# A nanobody at the surface of a DUF910 protein

The starting design is a 126-residue nanobody, modelled with its CDR loops and one framework face against a DUF910 domain-containing protein from Streptococcaceae. All structures and binding effects here are computed, and none is measured.

Target sequence: MKTLYDVQEFLKKRGYINLFSDRKDAIYFMAQELKAQYDAGLIPDNKEYFTADLILRREYRLESEKKS

Starting nanobody: QVQLVESGGALVQPGGSLRLSCAASGFTPGIISIRWYRQAPGKEREWVAAIFYAGGIKTYEDSVKGRFTISRDDARNTVYLQMNSLKPEDTAVYYCAAVPLVPDPIGGPPIIVYHWGQGTQVTVSS

Computed backbone of the complex, before any changes:
């Protein structure tokens, strides 16, 4: 798991689809969904959670920097 | 506050059918989806199907596609899971979940919170 696309596919296999056209919003709600699934015990491999979370944090930061 | 009650779980022979119901009360505005999960003995809870309120989009885990159908009856505030061609591998406790966007208590953008029902047992055995 290395890219935003990989995280999107990971979440899609867990029942999440992106409903947002804005890229920053899409990343935000992917992170919210990822956290909500982790907190609910739906992601038993902690390494998958932490890797996906790091990717989403990186991508959110990069998207935010485009506007500043 | 959303409360969810699953029903319809039973013992059924392989190849049989069941219809599960998820009755919602105390509706929370901003629900983006109702989802079905299942948990087999000794395994983790896993996603089965979802219905998204935006556009009525329905999604399914690969192993149930073509056999299971999710649907919604807004008049009854109930989501259904029609399960056909049941296999022993479908044996599990089935849970429904409501997935709303709710206001962040600290004033940030909305957050996602899961609300769970109590589960209903489905057993597929000859």
């Amino acid at each position: 798991m290395k890219t935003l696309y990989d995280v999107q596919e990971f979440l899609k296999k867990r029942g999440y689809i992106n409903l947002f056209s804005d890229r920053k919003d899409a990343i935000y709600f992917m992170a919210q969904e990822l956290k909500a699934q982790y907190d609910a015990g739906l992601i038993p491999d902690n390494k998958e959670y932490f890797t996906a979370d790091l990717i989403l944090r990186r991508e959110y930061r990069l998207e935010s920097e485009k506007k500043s | 506050q959303v409360q969810l009650v699953e029903s319809g779980g039973a013992l059924v022979q392989p190849g049989g059918s069941l219809r599960l119901s998820c009755a919602a009360s105390g509706f929370t505005p901003g629900i983006i989806s109702i989802r079905w999960y299942r948990q087999a003995p000794g395994k983790e809870r896993e996603w089965v199907a979802a219905i998204f309120y935006a556009g009525g989009i329905k999604t399914y885990e690969d192993s149930v596609k073509g056999r299971f159908t999710i649907s919604r009856d807004d008049a009854r505030n109930t989501v259904y899971l029609q399960m056909n061609s049941l296999k022993p591998e479908d044996t599990a406790v089935y849970y429904c979940a409501a997935v709303p966007l709710v206001p962040d208590p600290i004033g940030g953008p909305p957050i996602i919170v899961y609300h769970w029902g109590q589960g209903t047992q489905v057993t597929v055995s000859s």

Numbering is sequential along each chain, with no antibody scheme applied. The binder's CDR3 lies along the target helix running through Y28, F29, Q32, E33, A36 and Q37, while R35 of CDR1 forms a salt bridge with E33. CDR2 covers the target loop at Y16, I17 and L19. In the framework, W47 rests on target K13 to G15, E44 meets target P44, and Y37, R45 and W116 gather around target L42.

Each variant is made from and compared with the parent sequence, meaning the best design so far. Mutations carry forward only when a variant becomes the parent.

## CDR3 and R35 along the target helix

The first variant, I111V, shortens a CDR3 side chain that rests on target Q32. It is predicted to leave binding about the same, so the parent stays. Valine still reaches Q32, suggesting that the extra carbon of isoleucine adds little.

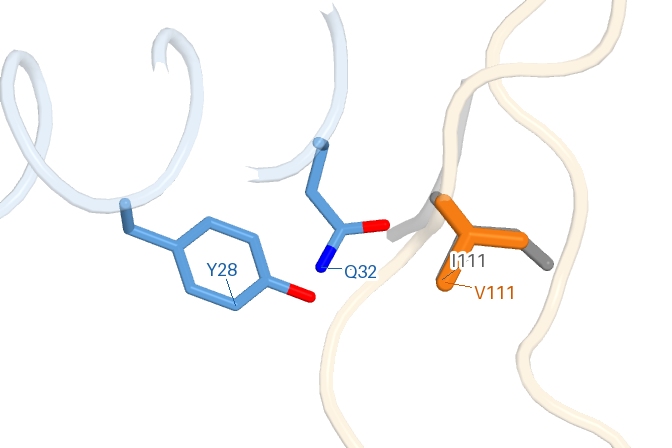
I111V beside target Y28 and Q32, with the old side chain gray, the new one orange and target residues blue. Here and below, any dashes link polar atoms that lie close in one sampled model; the description keeps to bonds found in a majority of the models.

L101Y and Y114T come together in CDR3. L101 touches target F29, while Y114 hydrogen-bonds to target E33 and lies across E33, A36 and Q37. The pair is predicted to weaken binding greatly. No reliable pose emerges, so crowding at 101 and lost coverage at 114 are only possible explanations.

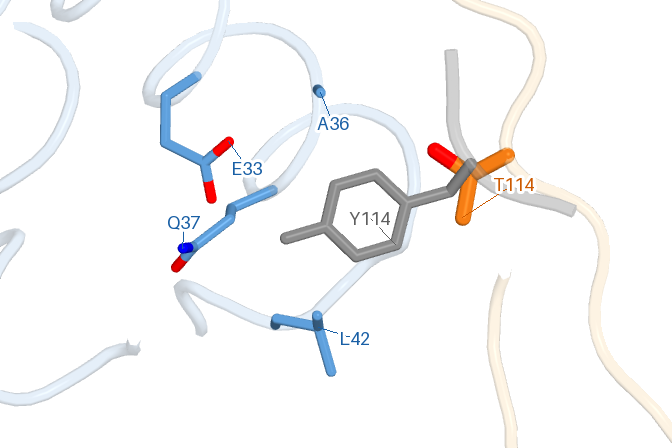
Y114T with target E33, A36, Q37 and L42.

R35Y replaces the salt-bridge partner of target E33, and I111L rearranges the side chain on target Q32. This variant is predicted to be very harmful, and its placement is uncertain. Tyrosine cannot supply arginine's positive charge, a plausible cost, though the two mutations are not separated.

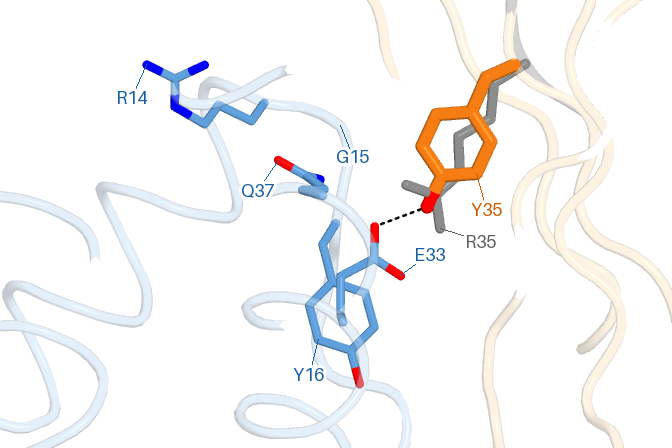
R35Y among target R14, G15, Y16, E33 and Q37.

L101R puts a charge at the contact with target F29, and P110L replaces a CDR3 proline whose backbone hydrogen-bonds to target Y28. Binding is predicted to weaken. The new contacts cannot be trusted, but arginine may suit the aromatic patch poorly, or leucine may change the loop's shape.

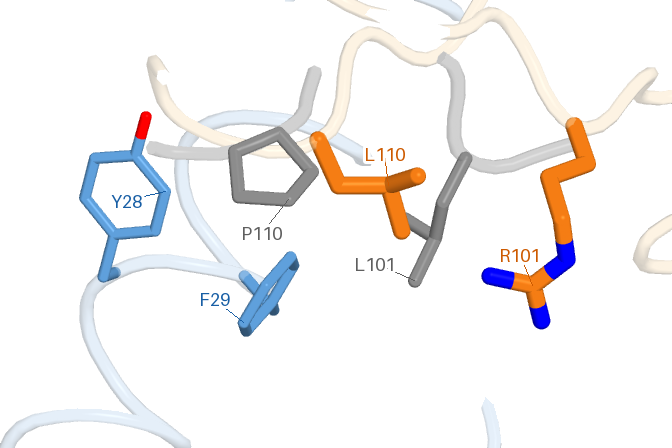
P110L and L101R near target Y28 and F29.

I111Q makes the contact with target Q32 polar, while Y114G removes the ring lying over target E33, A36 and Q37. Together they are predicted to weaken binding sharply, with no dependable pose. Glycine leaves no side chain to cover the helix and may also loosen CDR3.

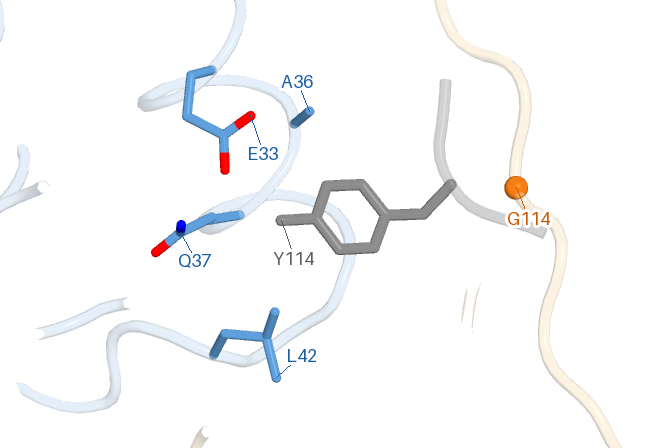
Y114G, overlaid on the parent's pose, with target E33, A36, Q37 and L42.

I112V trims the CDR3 residue seated among target F29, Q32 and E33, and Y114R exchanges the ring over E33, A36 and Q37 for a flexible cation. The combination is predicted to be very harmful. Its binding geometry is unresolved, although either mutation could reduce close nonpolar contact with the helix.

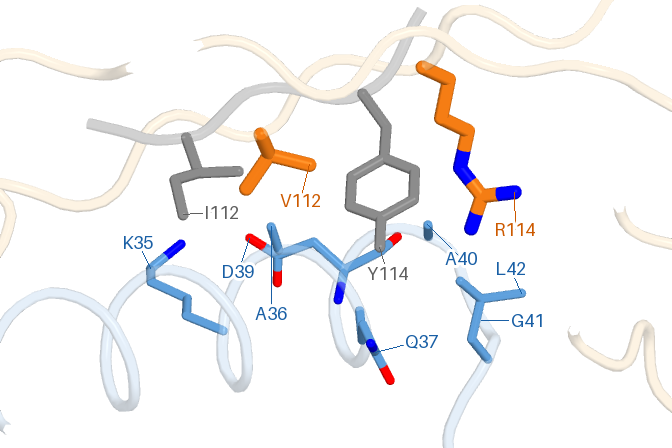
Y114R and I112V, overlaid on the parent's pose, near target A36, Q37, A40 and L42.

R35F puts an aromatic ring in place of the charge paired with target E33, and I112L moves a side-chain branch against target F29, Q32 and E33. Much weaker binding is predicted, and the nanobody finds no convincing position. As with R35Y, the missing salt bridge is a suspect, but leucine's shape could also matter.

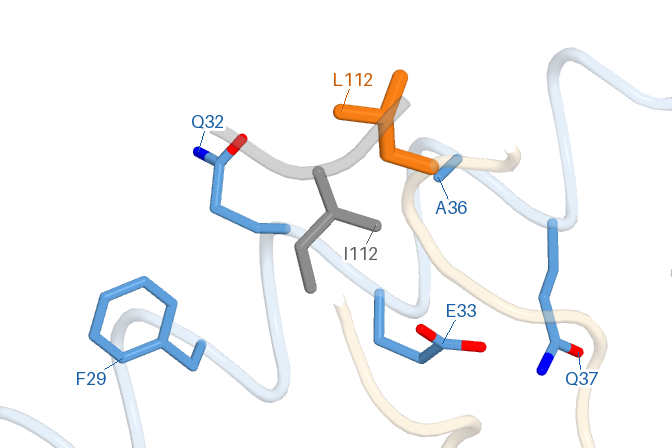
I112L, overlaid on the parent's pose, with target F29, Q32, E33, A36 and Q37.

L101I moves the branch of the side chain touching target F29 closer to the backbone. This mutation is predicted to strengthen binding greatly, and the variant becomes the parent sequence. I101 reaches both F20 and F29 on the target, and binder P110 now also meets F29, while binder I111 leaves Q32. Because leucine and isoleucine are isomers, the gain probably comes from shape: a better fit to the aromatic patch, perhaps with a small adjustment of the loop.

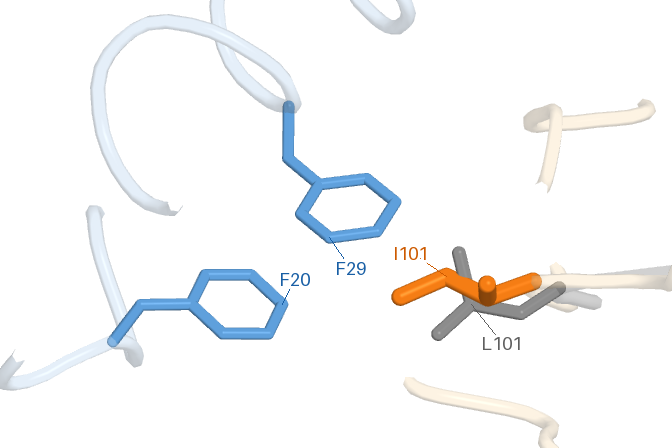
L101I beside target F20 and F29.

## CDR2, the interface rim and the CDR3 contacts

F52R places a charge in CDR2, where phenylalanine lies against target I17 and L19 and, in the starting design, Y16. On its own it is predicted to be very harmful. R52 still touches I17 and L19, but binder I57 loses I17. New contacts appear, with binder I32 against target L19 and binder R35 hydrogen-bonded to the backbone of target G15, yet they do not compensate. This hydrophobic loop likely prefers a nonpolar ring to a charge that must shed water.

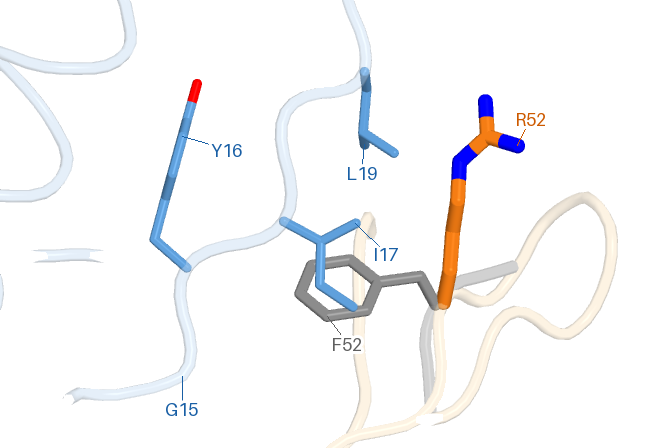
F52R against target G15, Y16, I17 and L19.

T28I in CDR1 and G107T in CDR3 alter residues with no lasting target contact. The pair is predicted to be helpful, and both enter the parent sequence. Neither new side chain holds a contact either. Elsewhere, binder P110 settles against target Y28 as P109 eases away, and binder I101 loses target F20. These shifts do not clearly explain the gain.

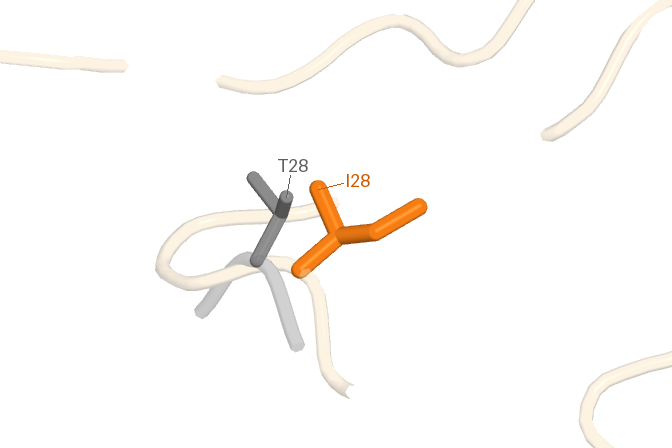
T28I on the binder, with no target residue near enough to draw.

F52R now comes with Y114N, changing both the ring on target I17 and L19 and the ring spanning target E33, A36, Q37 and L42. The variant is predicted to weaken binding severely, and it cannot be placed reliably. F52R is already costly alone, so the share due to asparagine is unknown.

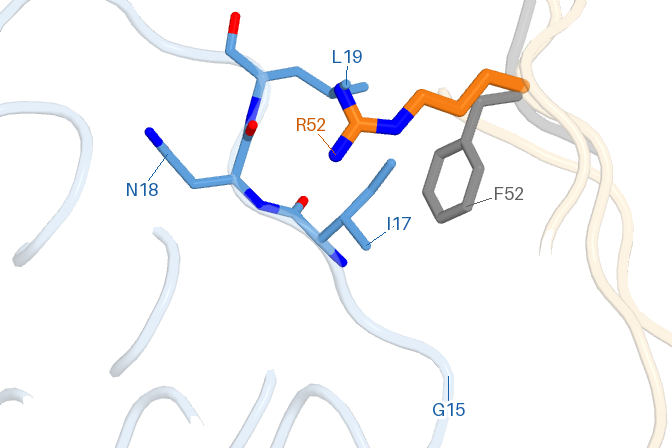
F52R, overlaid on the parent's pose, with target G15, I17, N18 and L19.

P109R replaces a CDR3 proline that grazes target Y28, and Y114F removes the hydroxyl from the tyrosine that hydrogen-bonds to target E33. Together they are predicted to strengthen binding, giving a new parent sequence. R109 only brushes target Y28 and Y60, while F114 keeps A36, Q37 and L42 but lets go of E33. The hydrogen bond thus seems dispensable when the ring remains, though neither mutation can take sole credit.

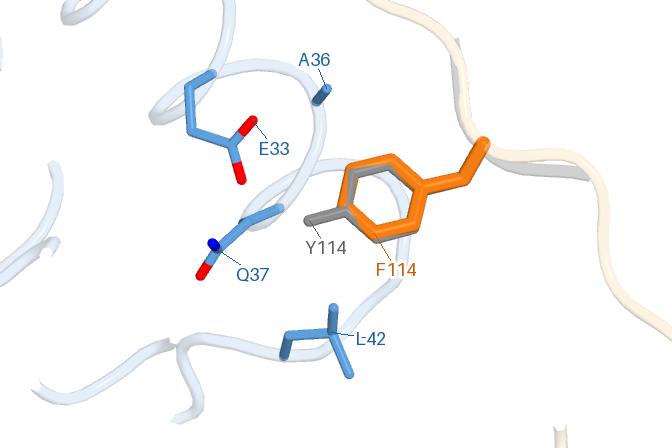
Y114F with target E33, A36, Q37 and L42.

P103R changes a CDR3 residue without a stable target contact, and R109L changes the one skimming target Y28 and Y60. The variant is predicted to be harmless but no better, and is set aside. R103 finds no steady partner and L109 only grazes Y28, consistent with both being peripheral.

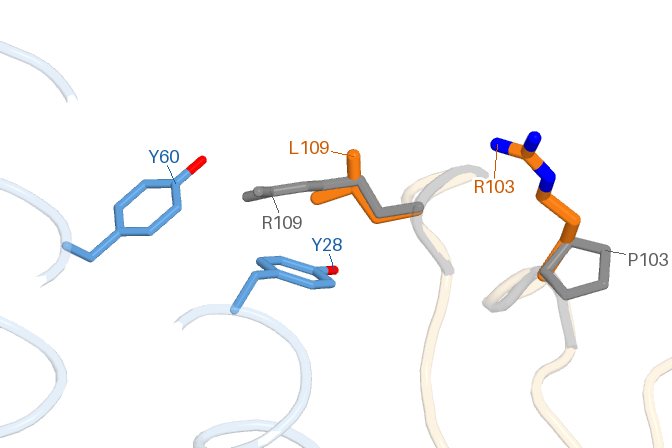
R109L and P103R with target Y28 and Y60.

R109E reverses the charge at that same light contact with target Y28 and Y60. Predicted binding is essentially unchanged, so R109 stays. Glutamate makes only a glancing contact with Y28, and charge at this position appears to matter little.

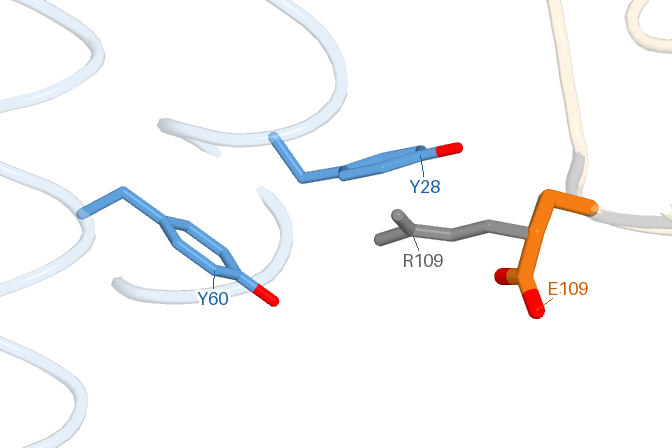
R109E near target Y28 and Y60.

## Around target F29 and its neighbors

I32W enlarges a CDR1 residue resting on target L19, and I101M puts a longer, flexible chain against target F29. This pair is predicted to be harmful. Both new residues keep those partners and add target F20; binder R109 also hydrogen-bonds to target Y60, and F114 reaches target A40. However, binder P110 no longer rests against Y28, and I112 loses F29. The larger residues may displace CDR3 from a better fit, so added contacts need not mean improvement.

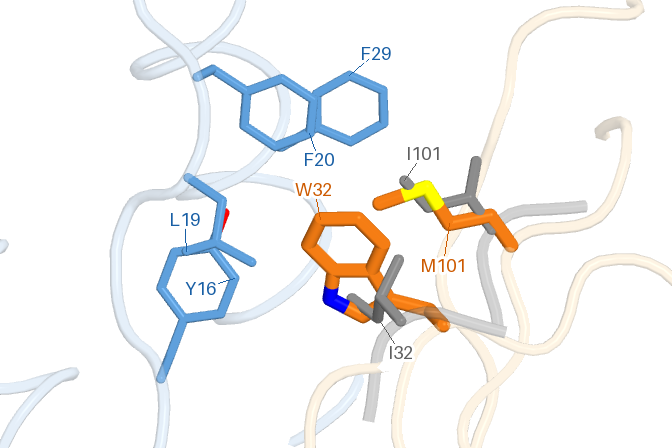
I101M and I32W among target Y16, L19, F20 and F29.

R109Y alters the light contact with target Y28 and Y60, while I112D puts a carboxylate where isoleucine sits among target F29, Q32, E33 and A36. Binding is predicted to weaken greatly. Y109 just brushes Y28, and D112 lies close to the negative charge of E33. Since position 109 tolerates other substitutions, repulsion and lost nonpolar contact at 112 are the likelier causes.

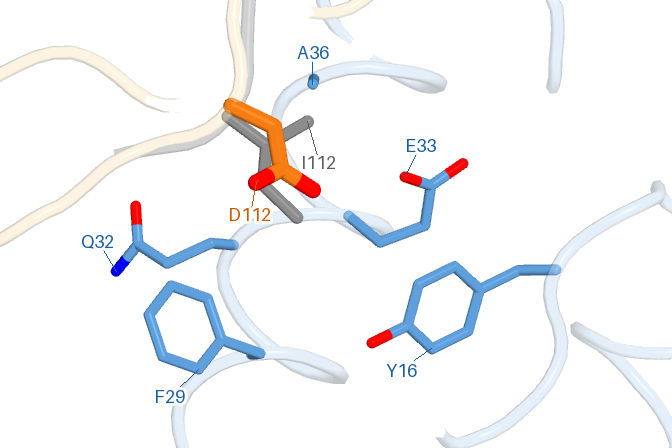
I112D with target Y16, F29, Q32, E33 and A36.

R35L replaces the arginine paired with target E33. Its companion, P110L, replaces the proline that lies on target Y28 and F29 and bonds to Y28 through its backbone. The variant is predicted to be very harmful and has no trustworthy pose. Loss of the salt bridge again offers an explanation, although P110L may contribute.

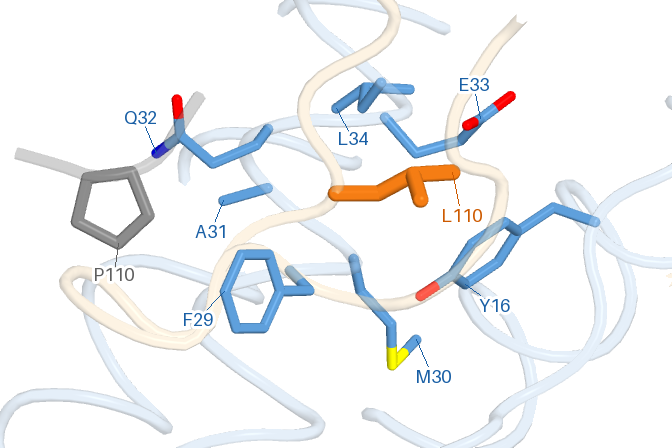
P110L, overlaid on the parent's pose, near target Y16, F29, Q32 and E33.

P110D alone puts an acidic residue at that proline's contact with target Y28 and F29. It is predicted to be harmless, with no clear gain, and the parent is retained. D110 keeps the backbone hydrogen bond to Y28 and still touches F29. A bond made by the backbone can survive a side-chain change, which probably explains the tolerance.

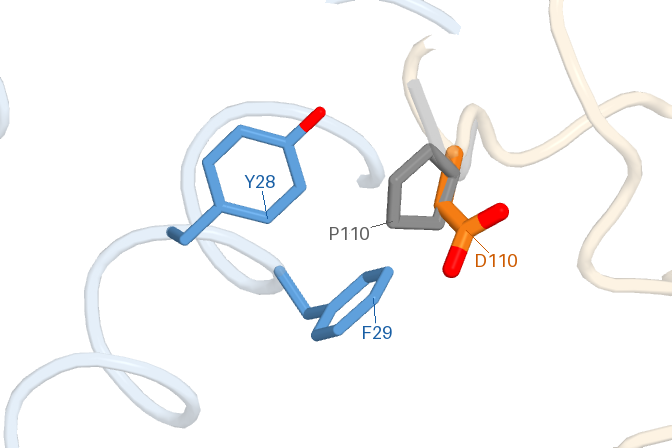
P110D beside target Y28 and F29.

I112Q and F114N introduce amides where isoleucine covers target F29, Q32, E33 and A36 and phenylalanine covers A36, Q37 and L42. They are predicted to weaken binding drastically. The resulting arrangement is uncertain, but polar groups likely substitute poorly for this continuous hydrophobic surface.

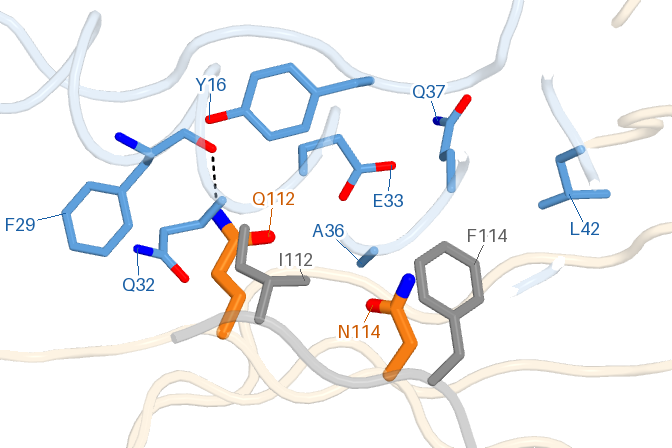
I112Q and F114N with target Y16, F29, Q32, E33, A36, Q37 and L42.

## The whole interface

The best design carries T28I, L101I, G107T, P109R and Y114F. It is predicted to bind much more strongly than the starting design, and its interface is modelled with confidence.

Final nanobody: QVQLVESGGALVQPGGSLRLSCAASGFIPGIISIRWYRQAPGKEREWVAAIFYAGGIKTYEDSVKGRFTISRDDARNTVYLQMNSLKPEDTAVYYCAAVPIVPDPITGRPIIVFHWGQGTQVTVSS

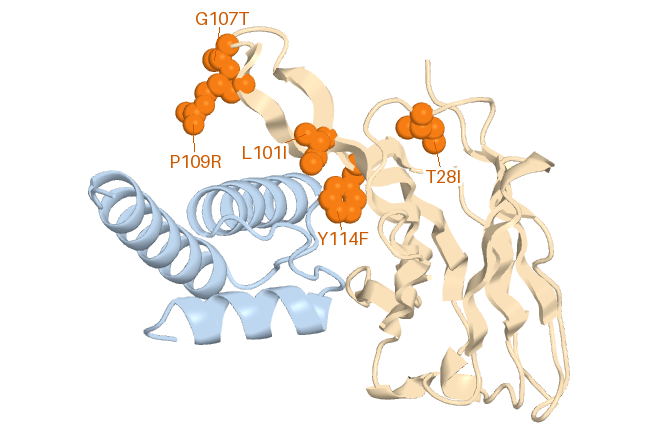
The final complex, with the target pale blue, the binder pale orange and side chains that differ from the start shown as orange spheres.

The predictions favor a binder that lays well-fitted hydrophobic side chains along the target helix: isoleucine at 101 against F29, isoleucine at 112 among F29, Q32, E33 and A36, and an aromatic ring at 114 over A36, Q37 and L42, with no need for a hydroxyl. They also favor arginine at 35 opposite target E33, and phenylalanine at 52 on target I17 and L19. The evidence is most direct for 101 and 52, since 35, 112 and 114 change only in paired mutations.

Binder position 110 supplies a backbone hydrogen bond to target Y28 as either proline or aspartate. Position 109 accepts varied chemistry, and 111 accepts valine. The framework contacts around target L42 and K13 to G15 persist, but their side-chain preferences are untested.

The predictions argue against removing the positive charge at binder position 35, putting arginine at 52, placing an acid at 112 beside target E33, or giving up the ring at 114. Around target F20 and F29, they favor a good fit over added bulk.